# Reading a minibinder interface on a RelE/ParE family toxin

A phenylalanine is the only aromatic residue in this site. It sits on a strand of the target, a type II toxin-antitoxin system RelE/ParE family toxin from Alphaproteobacteria, beside helices carrying both aliphatic and charged side chains. The starting binder has 91 residues and meets this surface with its second and third helices.

Target sequence: MATVVFTPAAEREVDDLHAWISQRAGERIADAFVERIVSYCLGFSTFPERGRKRDDLLPGLRTIGFERRVTIAFVIDGDLVSIEGVFYGGRDFERKTSVNE

Starting binder: MLMIFLNFYGKFRDFLKVAIEKVKNRALNADEIREVKKAALKGFRKQQQLFRIVYQEYPEKRGEFRAILSEINNLYAEFQDLAQAELERLQ

Predicted complex (target, then binder):
Amino acid sequence: MATVVFTPAAEREVDDLHAWISQRAGERIADAFVERIVSYCLGFSTFPERGRKRDDLLPGLRTIGFERRVTIAFVIDGDLVSIEGVFYGGRDFERKTSVNE
Amino acid sequence: MLMIFLNFYGKFRDFLKVAIEKVKNRALNADEIREVKKAALKGFRKQQQLFRIVYQEYPEKRGEFRAILSEINNLYAEFQDLAQAELERLQ
């Protein structure tokens, strides 16, 4: 079993998503959505080798979709799974990384 | 920083265990559950922050730190699942 940890960048992205959803749909909906994201990421403790390898973006990077509009970026480092990013709409992550390649 | 990490771990673990039991016993109303969920998230993030520091500073203890964070992650996930289910029941 691996241990899941969030980077400071991933934490900020989750906070930004919470704020965006709060303005659109209310704090209760934003709270629930963020908790579903966190719970999903914590599940990477078992069988962490999931999603798509994206070494083209960063060495060792993997991405996986969650609930259609969220992309989770993570790296497996032995017994540690590091959540490197949480992207809503997929657009910012894909635009940034696709253009920079 | 090790003593701060271990002290916070003990307090946060106990907080999560008590919160889980209160939700299971239906001892909280909806507003109380929402407040406890917010407090749990704050504690979770502080535990993550402290873990990152001690993990880097004490490489020979990394196995112990991973076990601690895994325990916290499991309790946190259990609490949040139970808390959300109870909120939905109360609606």
């Amino acid at each position: 079993m691996a241990t899941v940890v969030f980077t400071p960048a991933a934490e900020r992205e989750v906070d930004d998503l919470h704020a965006w959803i709060s303005q659109r749909a209310g704090e209760r909906i934003a709270d629930a959505f963020v908790e579903r994201i966190v719970s999903y990421c914590l599940g990477f403790s078992t069988f962490p080798e999931r999603g798509r390898k994206r070494d083209d973006l960063l060495p060792g990077l993997r991405t996986i979709g969650f609930e259609r509009r969220v992309t989770i970026a993570f790296v497996i480092d032995g017994d540690l799974v590091s959540i490197e990013g949480v992207f809503y709409g997929g657009r910012d992550f894909e635009r940034k990384t696709s253009v920079n390649e | 920083m090790l003593m701060i990490f271990l002290n916070f771990y003990g307090k946060f673990r106990d907080f999560l265990k008590v919160a889980i039991e209160k939700v299971k016993n239906r001892a909280l109303n909806a507003d109380e559950i929402r407040e406890v969920k917010k407090a749990a998230l704050k504690g979770f993030r502080k535990q993550q922050q402290l873990f990152r520091i001690v993990y880097q500073e004490y490489p020979e203890k990394r196995g112990e730190f991973r076990a601690i964070l895994s325990e916290i992650n499991n309790l946190y996930a259990e609490f949040q699942d139970l808390a959300q289910a109870e909120l939905e029941r109360l609606q």

Structures and outcomes here are computed rather than measured, with every effect resting on how a prediction model scores the interface. Each step mutates the current lead, meaning the best design so far, and is compared with it. Mutations are always in the binder.

## 1. F44V, Y55I and L69M

On helix 2, binder F44 rests against target F6, V38 and L42, and Y55 against target L80. On helix 3, L69 covers target T3 and V5.

Predicted affinity increases, and all three mutations carry forward. V44 and I55 only graze the target, while M69 keeps the T3 contact. Binder K37 and K38 gain salt bridges to target E35 and D31, respectively, though binder R52 loses its bridge to target E11. Smaller side chains may let helix 2 settle differently, but no single mutation can take the credit.

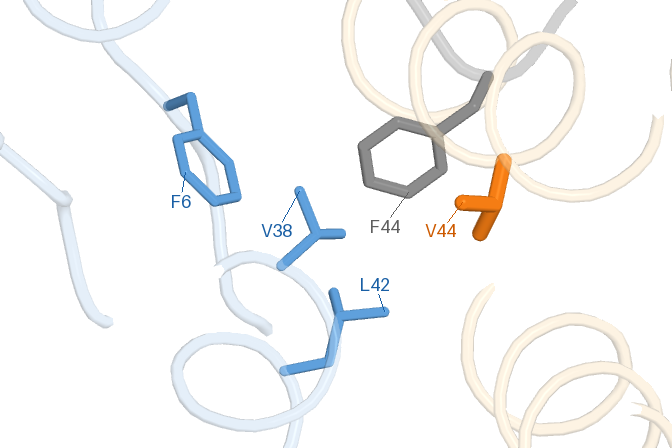
F44V beside target F6, V38 and L42, with the old side chain gray, the new one orange and target residues blue. The close-ups each come from a single predicted structure, whose polar contacts are dashed; the text counts only contacts that most of the models share.

## 2. L41E, R62M and S70P

Binder L41, on helix 2, lies against target V34, E35 and V38. On helix 3, R62 pairs with target D79 and touches L80, while S70 has no consistent partner.

The variant underperforms badly in silico, and the model cannot place it reliably. Any of the three could be responsible: glutamate brings charge to a largely greasy patch, methionine cannot form a salt bridge, and proline tends to break helices.

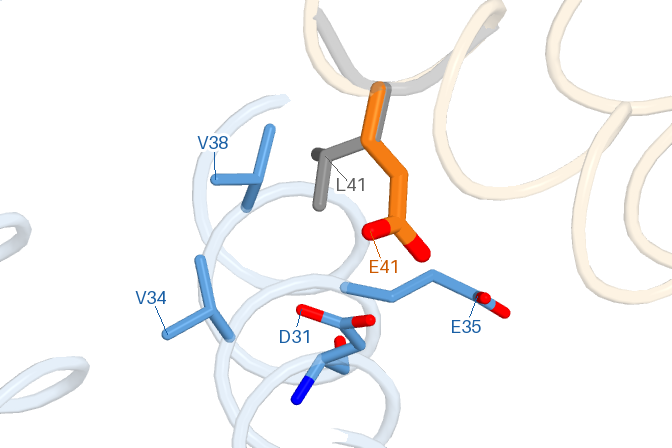
L41E near target D31, V34, E35 and V38, with the variant laid onto the earlier design's pose.

## 3. R45L

Binder R45, on helix 2, forms salt bridges with target E11 and D15, hydrogen bonds to the E11 backbone and leans on V14 and V38.

With leucine here, predicted affinity decreases sharply. Only the V38 contact survives, and a new bridge from binder R52 to target E11 does not make up the difference. Arginine probably suits this spot because its long stem covers the valines while its charged tip reaches the acids.

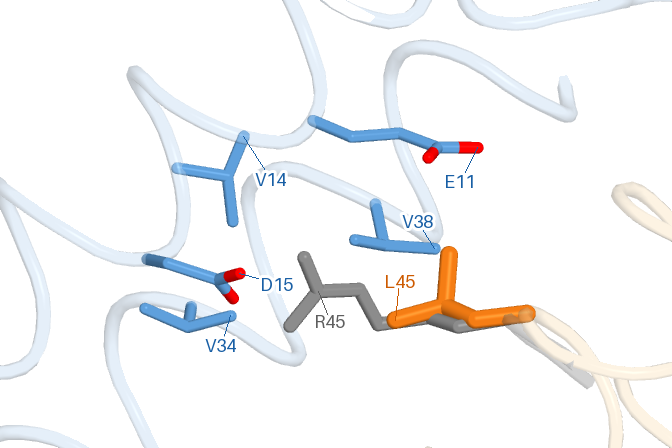
R45L among target E11, V14, D15, V34 and V38.

## 4. R62A

This mutation removes the helix 3 arginine that bridges to target D79 and lies against L80.

The result is a much poorer predicted binder. A62 makes no lasting contact, and binder Q48 and R66 lose hydrogen bonds to the backbone of target V4 and M1, respectively. R62 may help hold this end of the interface in position, although alanine alone cannot separate the roles of charge and bulk.

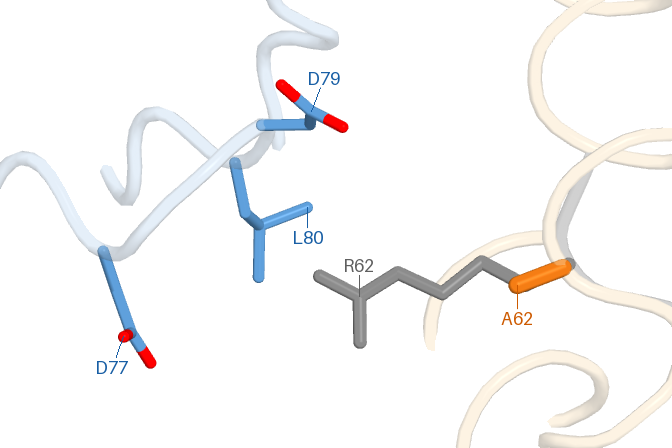
R62A next to target D77, D79 and L80.

## 5. Q48K, Y76W and Q80Y

Binder Q48, on helix 2, hydrogen bonds to the backbone of target V4 and touches L42. On helix 3, Y76 also meets target L42, and Q80 rests against target E35.

This combination is far inferior by the score. It yields no trustworthy binding arrangement, so contacts cannot explain the loss. Swapping out a backbone-binding amide and crowding helix 3 with larger rings are both plausible causes.

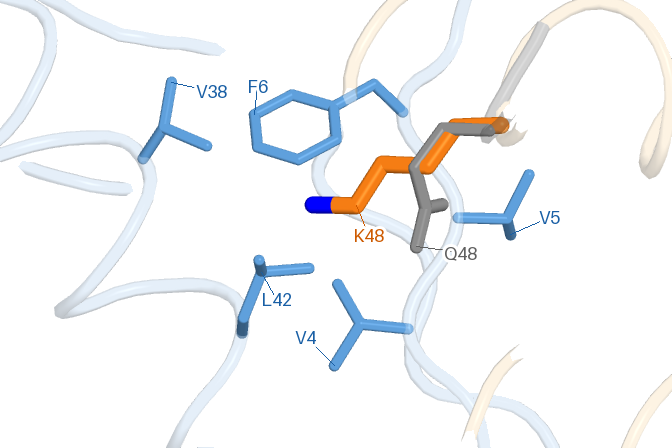
Q48K near target V4, V5, F6, V38 and L42, with the variant superimposed on the earlier design's pose.

## 6. R45F

An aromatic ring replaces the binder arginine that spans target E11, D15, V14 and V38.

Predicted affinity falls steeply. F45 nestles against target F6, E11, V14 and V38, but the arginine's salt bridges and backbone hydrogen bond are gone, and binder L41 slips off target V34 and E35. Taken with leucine, this suggests that hydrophobic coverage cannot replace the polar interactions at position 45.

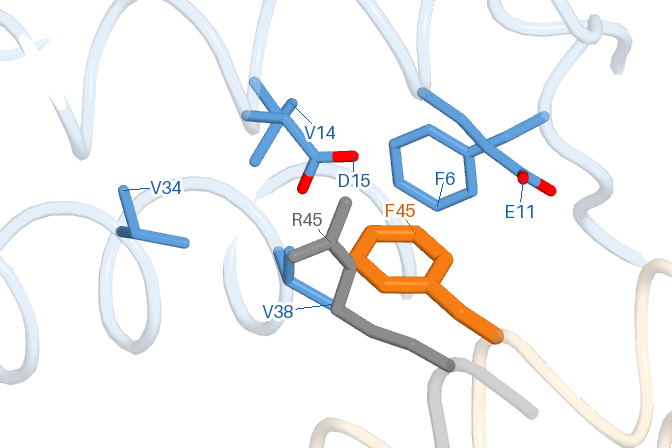
R45F surrounded by target F6, E11, V14, D15, V34 and V38.

## 7. R62F

Phenylalanine takes the place of binder R62, the partner of target D79 and L80.

In silico, the variant underperforms by a wide margin. The ring preserves the L80 contact but has no charge to offer D79. Since restoring bulk does not rescue the position, the salt bridge looks like the important part.

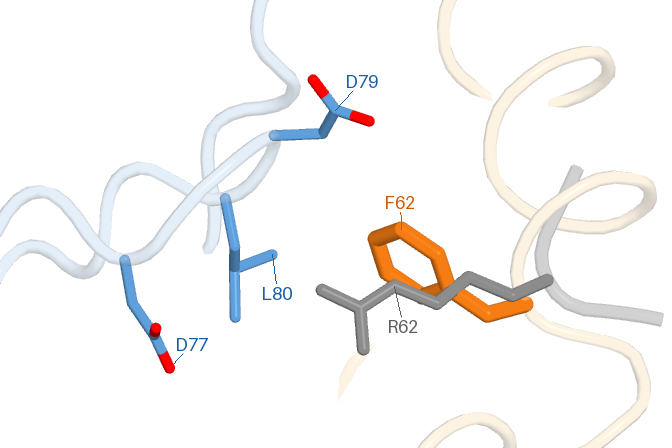
R62F alongside target D77, D79 and L80.

## 8. R34Q, F51Y and R66L

On helix 2, binder R34 lies against the like-charged target R28, and F51 touches target T3 and L80. On helix 3, R66 bridges to target D79 and hydrogen bonds to T3 and the M1 backbone.

Together these make a far poorer predicted binder. Q34 hardly reaches target R28, and Y51 shifts onto target V5. L66 still meets target T3 and now touches L80, but gives up the D79 bridge and M1 bond. Any relief from charge repulsion at position 34 is presumably outweighed by the other changes.

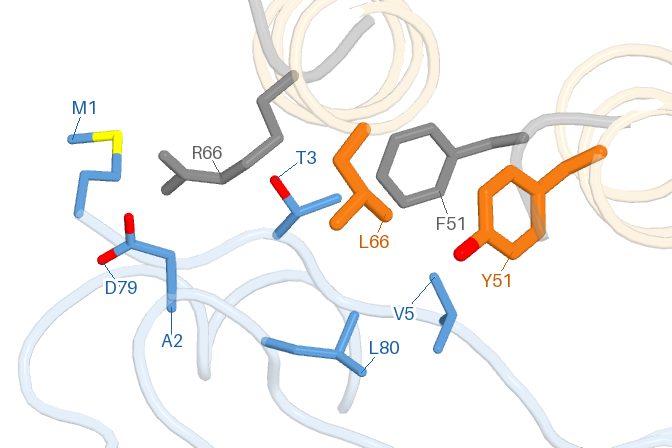
R66L and F51Y near target M1, A2, T3, V5, D79 and L80.

## 9. R62W

The largest aromatic side chain now stands in for the binder arginine at target D79 and L80.

Again predicted affinity decreases greatly. W62 touches both residues without forming a salt bridge, while binder F51 loses contact with target L80. Alanine, phenylalanine and tryptophan span a wide range of sizes, so their shared lack of positive charge is the simplest explanation.

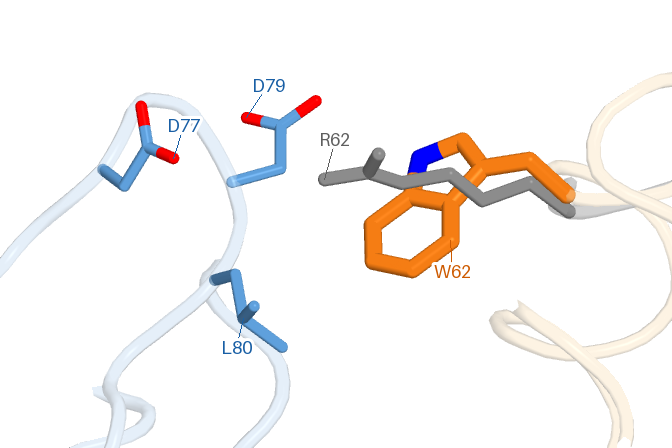
R62W with target D77, D79 and L80.

## 10. R34Y

Binder R34 sits against target R28, putting two positive charges close together.

The tyrosine variant is superior by the score and becomes the current lead. Y34 keeps the R28 contact, and the gain comes even though binder K38 loses its bridge to target D31. Removing the repulsion probably helps, and an aromatic face is a good partner for arginine's flat, charged end.

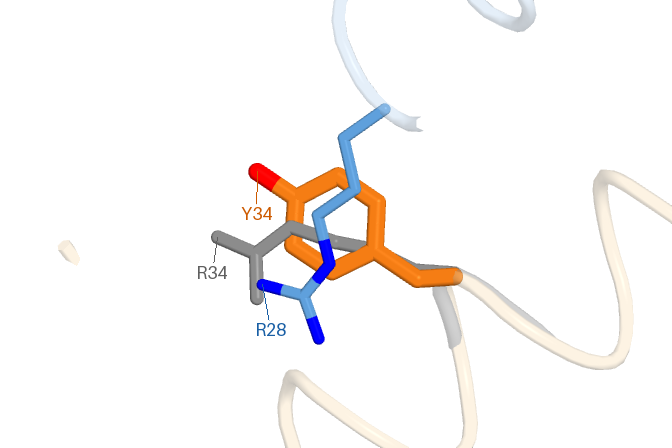
R34Y beside target R28.

## 11. Y34D

The binder's new tyrosine, resting on target R28, becomes a negatively charged aspartate.

Predicted affinity decreases. Despite its complementary charge, D34 forms no stable contact with the target, and binder K38 comes away from target D31. Aspartate may simply be too short, which suggests that position 34 benefits from reach and surface as well as from avoiding a positive charge.

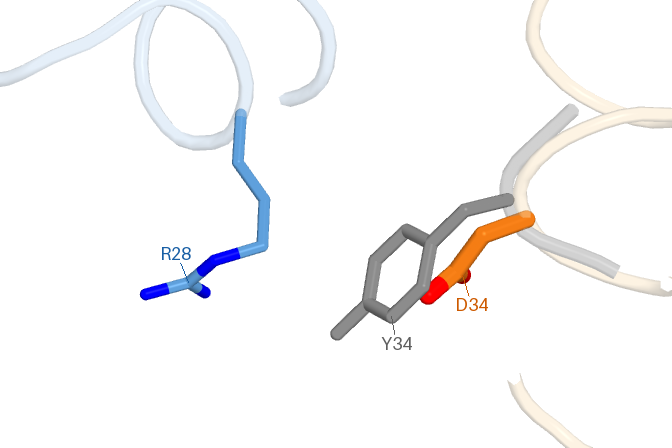
Y34D near target R28.

## 12. F51Y

In the current lead, binder F51 fits against target T3, V5 and L80. This mutation adds just a hydroxyl.

The design proves far inferior by the score. Y51 retains only V5, as it did in step 8, and other contacts loosen, including that of binder R45 with target V38. The hydroxyl probably lacks room or a polar partner in this mostly nonpolar spot, displacing the ring.

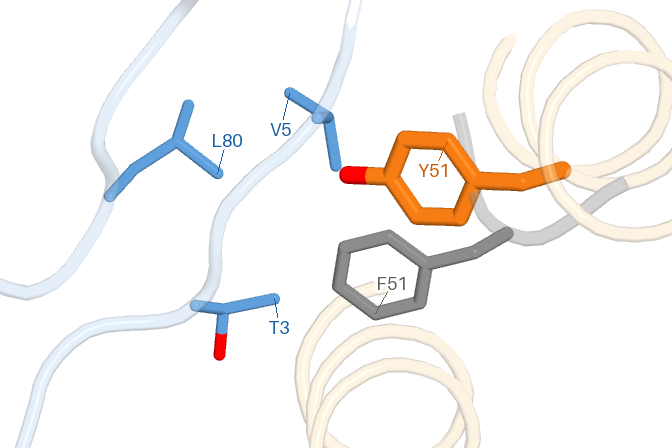
F51Y against target T3, V5 and L80.

## 13. R45Y, Q48V and R52M

All three positions lie on binder helix 2. R45 engages target E11 and D15, Q48 hydrogen bonds to the target V4 backbone, and R52 bonds to the target F6 backbone while touching P8.

The variant severely underperforms in silico, with no dependable placement on the target. Losing R45 is already costly by itself, and neither valine nor methionine can donate a side-chain hydrogen bond to the target strand. Their separate effects remain unknown.

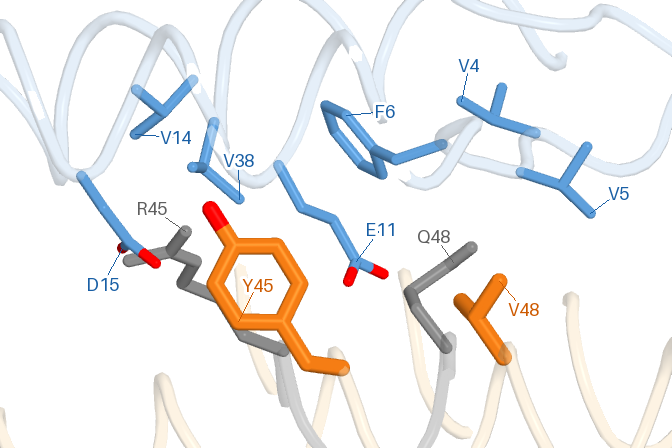
R45Y and Q48V near target V4, V5, F6, E11, V14, D15 and V38.

## 14. K37H

Binder K37, on helix 2, forms a salt bridge with target E35.

Histidine gives a poorer predicted binder. H37 still touches E35, but the bridge disappears, as does binder Q80's contact with that glutamate. Being shorter and mostly neutral, histidine is probably a weaker partner for an acid.

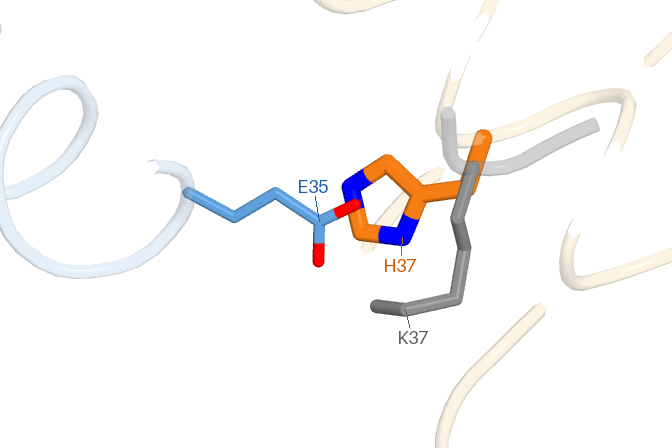
K37H next to target E35.

## 15. L41Q

Binder L41 sits on target V34, E35 and V38, and here it is mutated alone to a neutral, polar residue.

Predicted affinity drops substantially. Q41 only brushes those three residues, and binder K38 regaining its bridge to target D31 does not compensate. The two valines appear to need a hydrophobic partner, which also fits the outcome of step 2, where position 41 is glutamate.

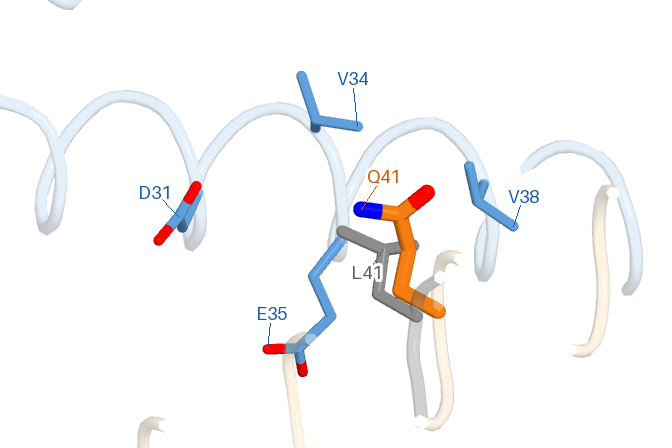
L41Q facing target D31, V34, E35 and V38.

## 16. K37N, R52F and R66S

Binder K37 pairs with target E35, and R52 meets target P8 and the F6 backbone. R66 links target M1, T3 and D79.

By the score, this variant is greatly inferior. N37 hydrogen bonds to target E35, F52 spreads over target V5, T7 and P8, and S66 holds only target T3. The new contacts seemingly cannot repay the loss of two salt bridges and the bonds to the M1 and F6 backbone, though the blame cannot be divided among the mutations.

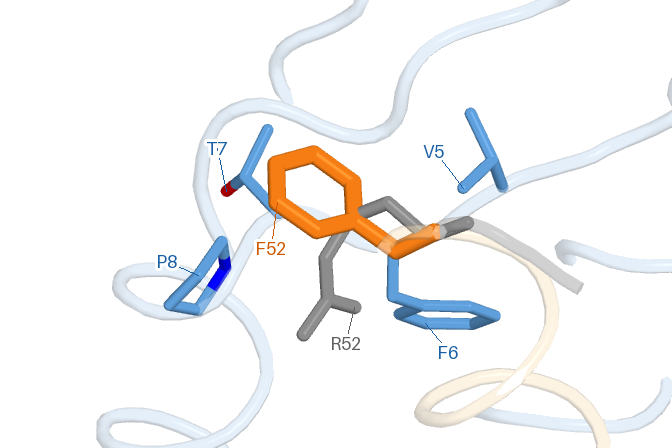
R52F over target V5, F6, T7 and P8.

## 17. F51L

Leucine replaces the binder phenylalanine seated on target T3, V5 and L80.

Predicted affinity is essentially unchanged, and the current lead keeps F51. L51 holds T3 and V5 but not L80, and binder R66 loses its hydrogen bonds to target M1 and T3, with no evident cost. Compared with tyrosine, this suggests that a nonpolar fit matters more here than an aromatic ring.

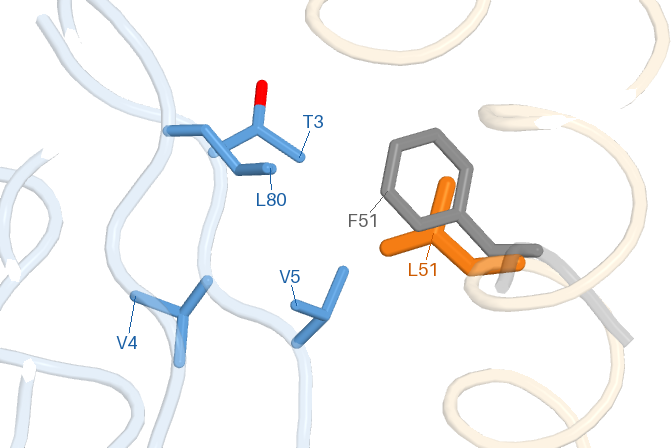
F51L beside target T3, V4, V5 and L80.

## What this target wants from a binder

The best design overall comes from step 10 and carries R34Y, F44V, Y55I and L69M. It is a far better predicted binder than the start, with a confidently modelled interface.

Final binder: MLMIFLNFYGKFRDFLKVAIEKVKNRALNADEIYEVKKAALKGVRKQQQLFRIVIQEYPEKRGEFRAIMSEINNLYAEFQDLAQAELERLQ

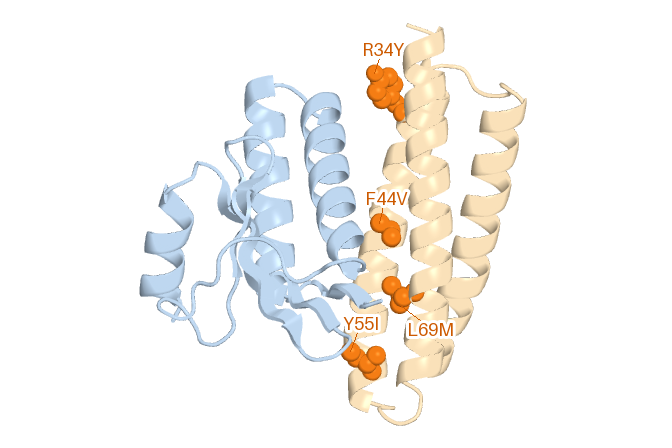
The whole final complex, with the target pale blue, the binder pale orange and side chains that differ from the start as orange spheres.

The predictions favor long, positively charged side chains opposite the target's acids. Binder R45 at target E11 and D15, and binder R62 at target D79, matter greatly, while binder K37 at target E35 contributes more modestly. Between these charges, the predictions favor hydrophobic residues: leucine at binder position 41 against target V34 and V38, and phenylalanine or leucine at 51 against target T3 and V5. Opposite target R28, tyrosine at binder position 34 is preferred to arginine or aspartate.

Binder Q48, R52 and R66 hydrogen bond to the backbone at the start of the target chain and seem worth keeping, although they are only ever mutated in groups. Likewise, V44, I55 and M69 are supported only as a set. The predictions argue against trading the key salt bridges for hydrophobic bulk, or placing polar groups at positions 41 and 51.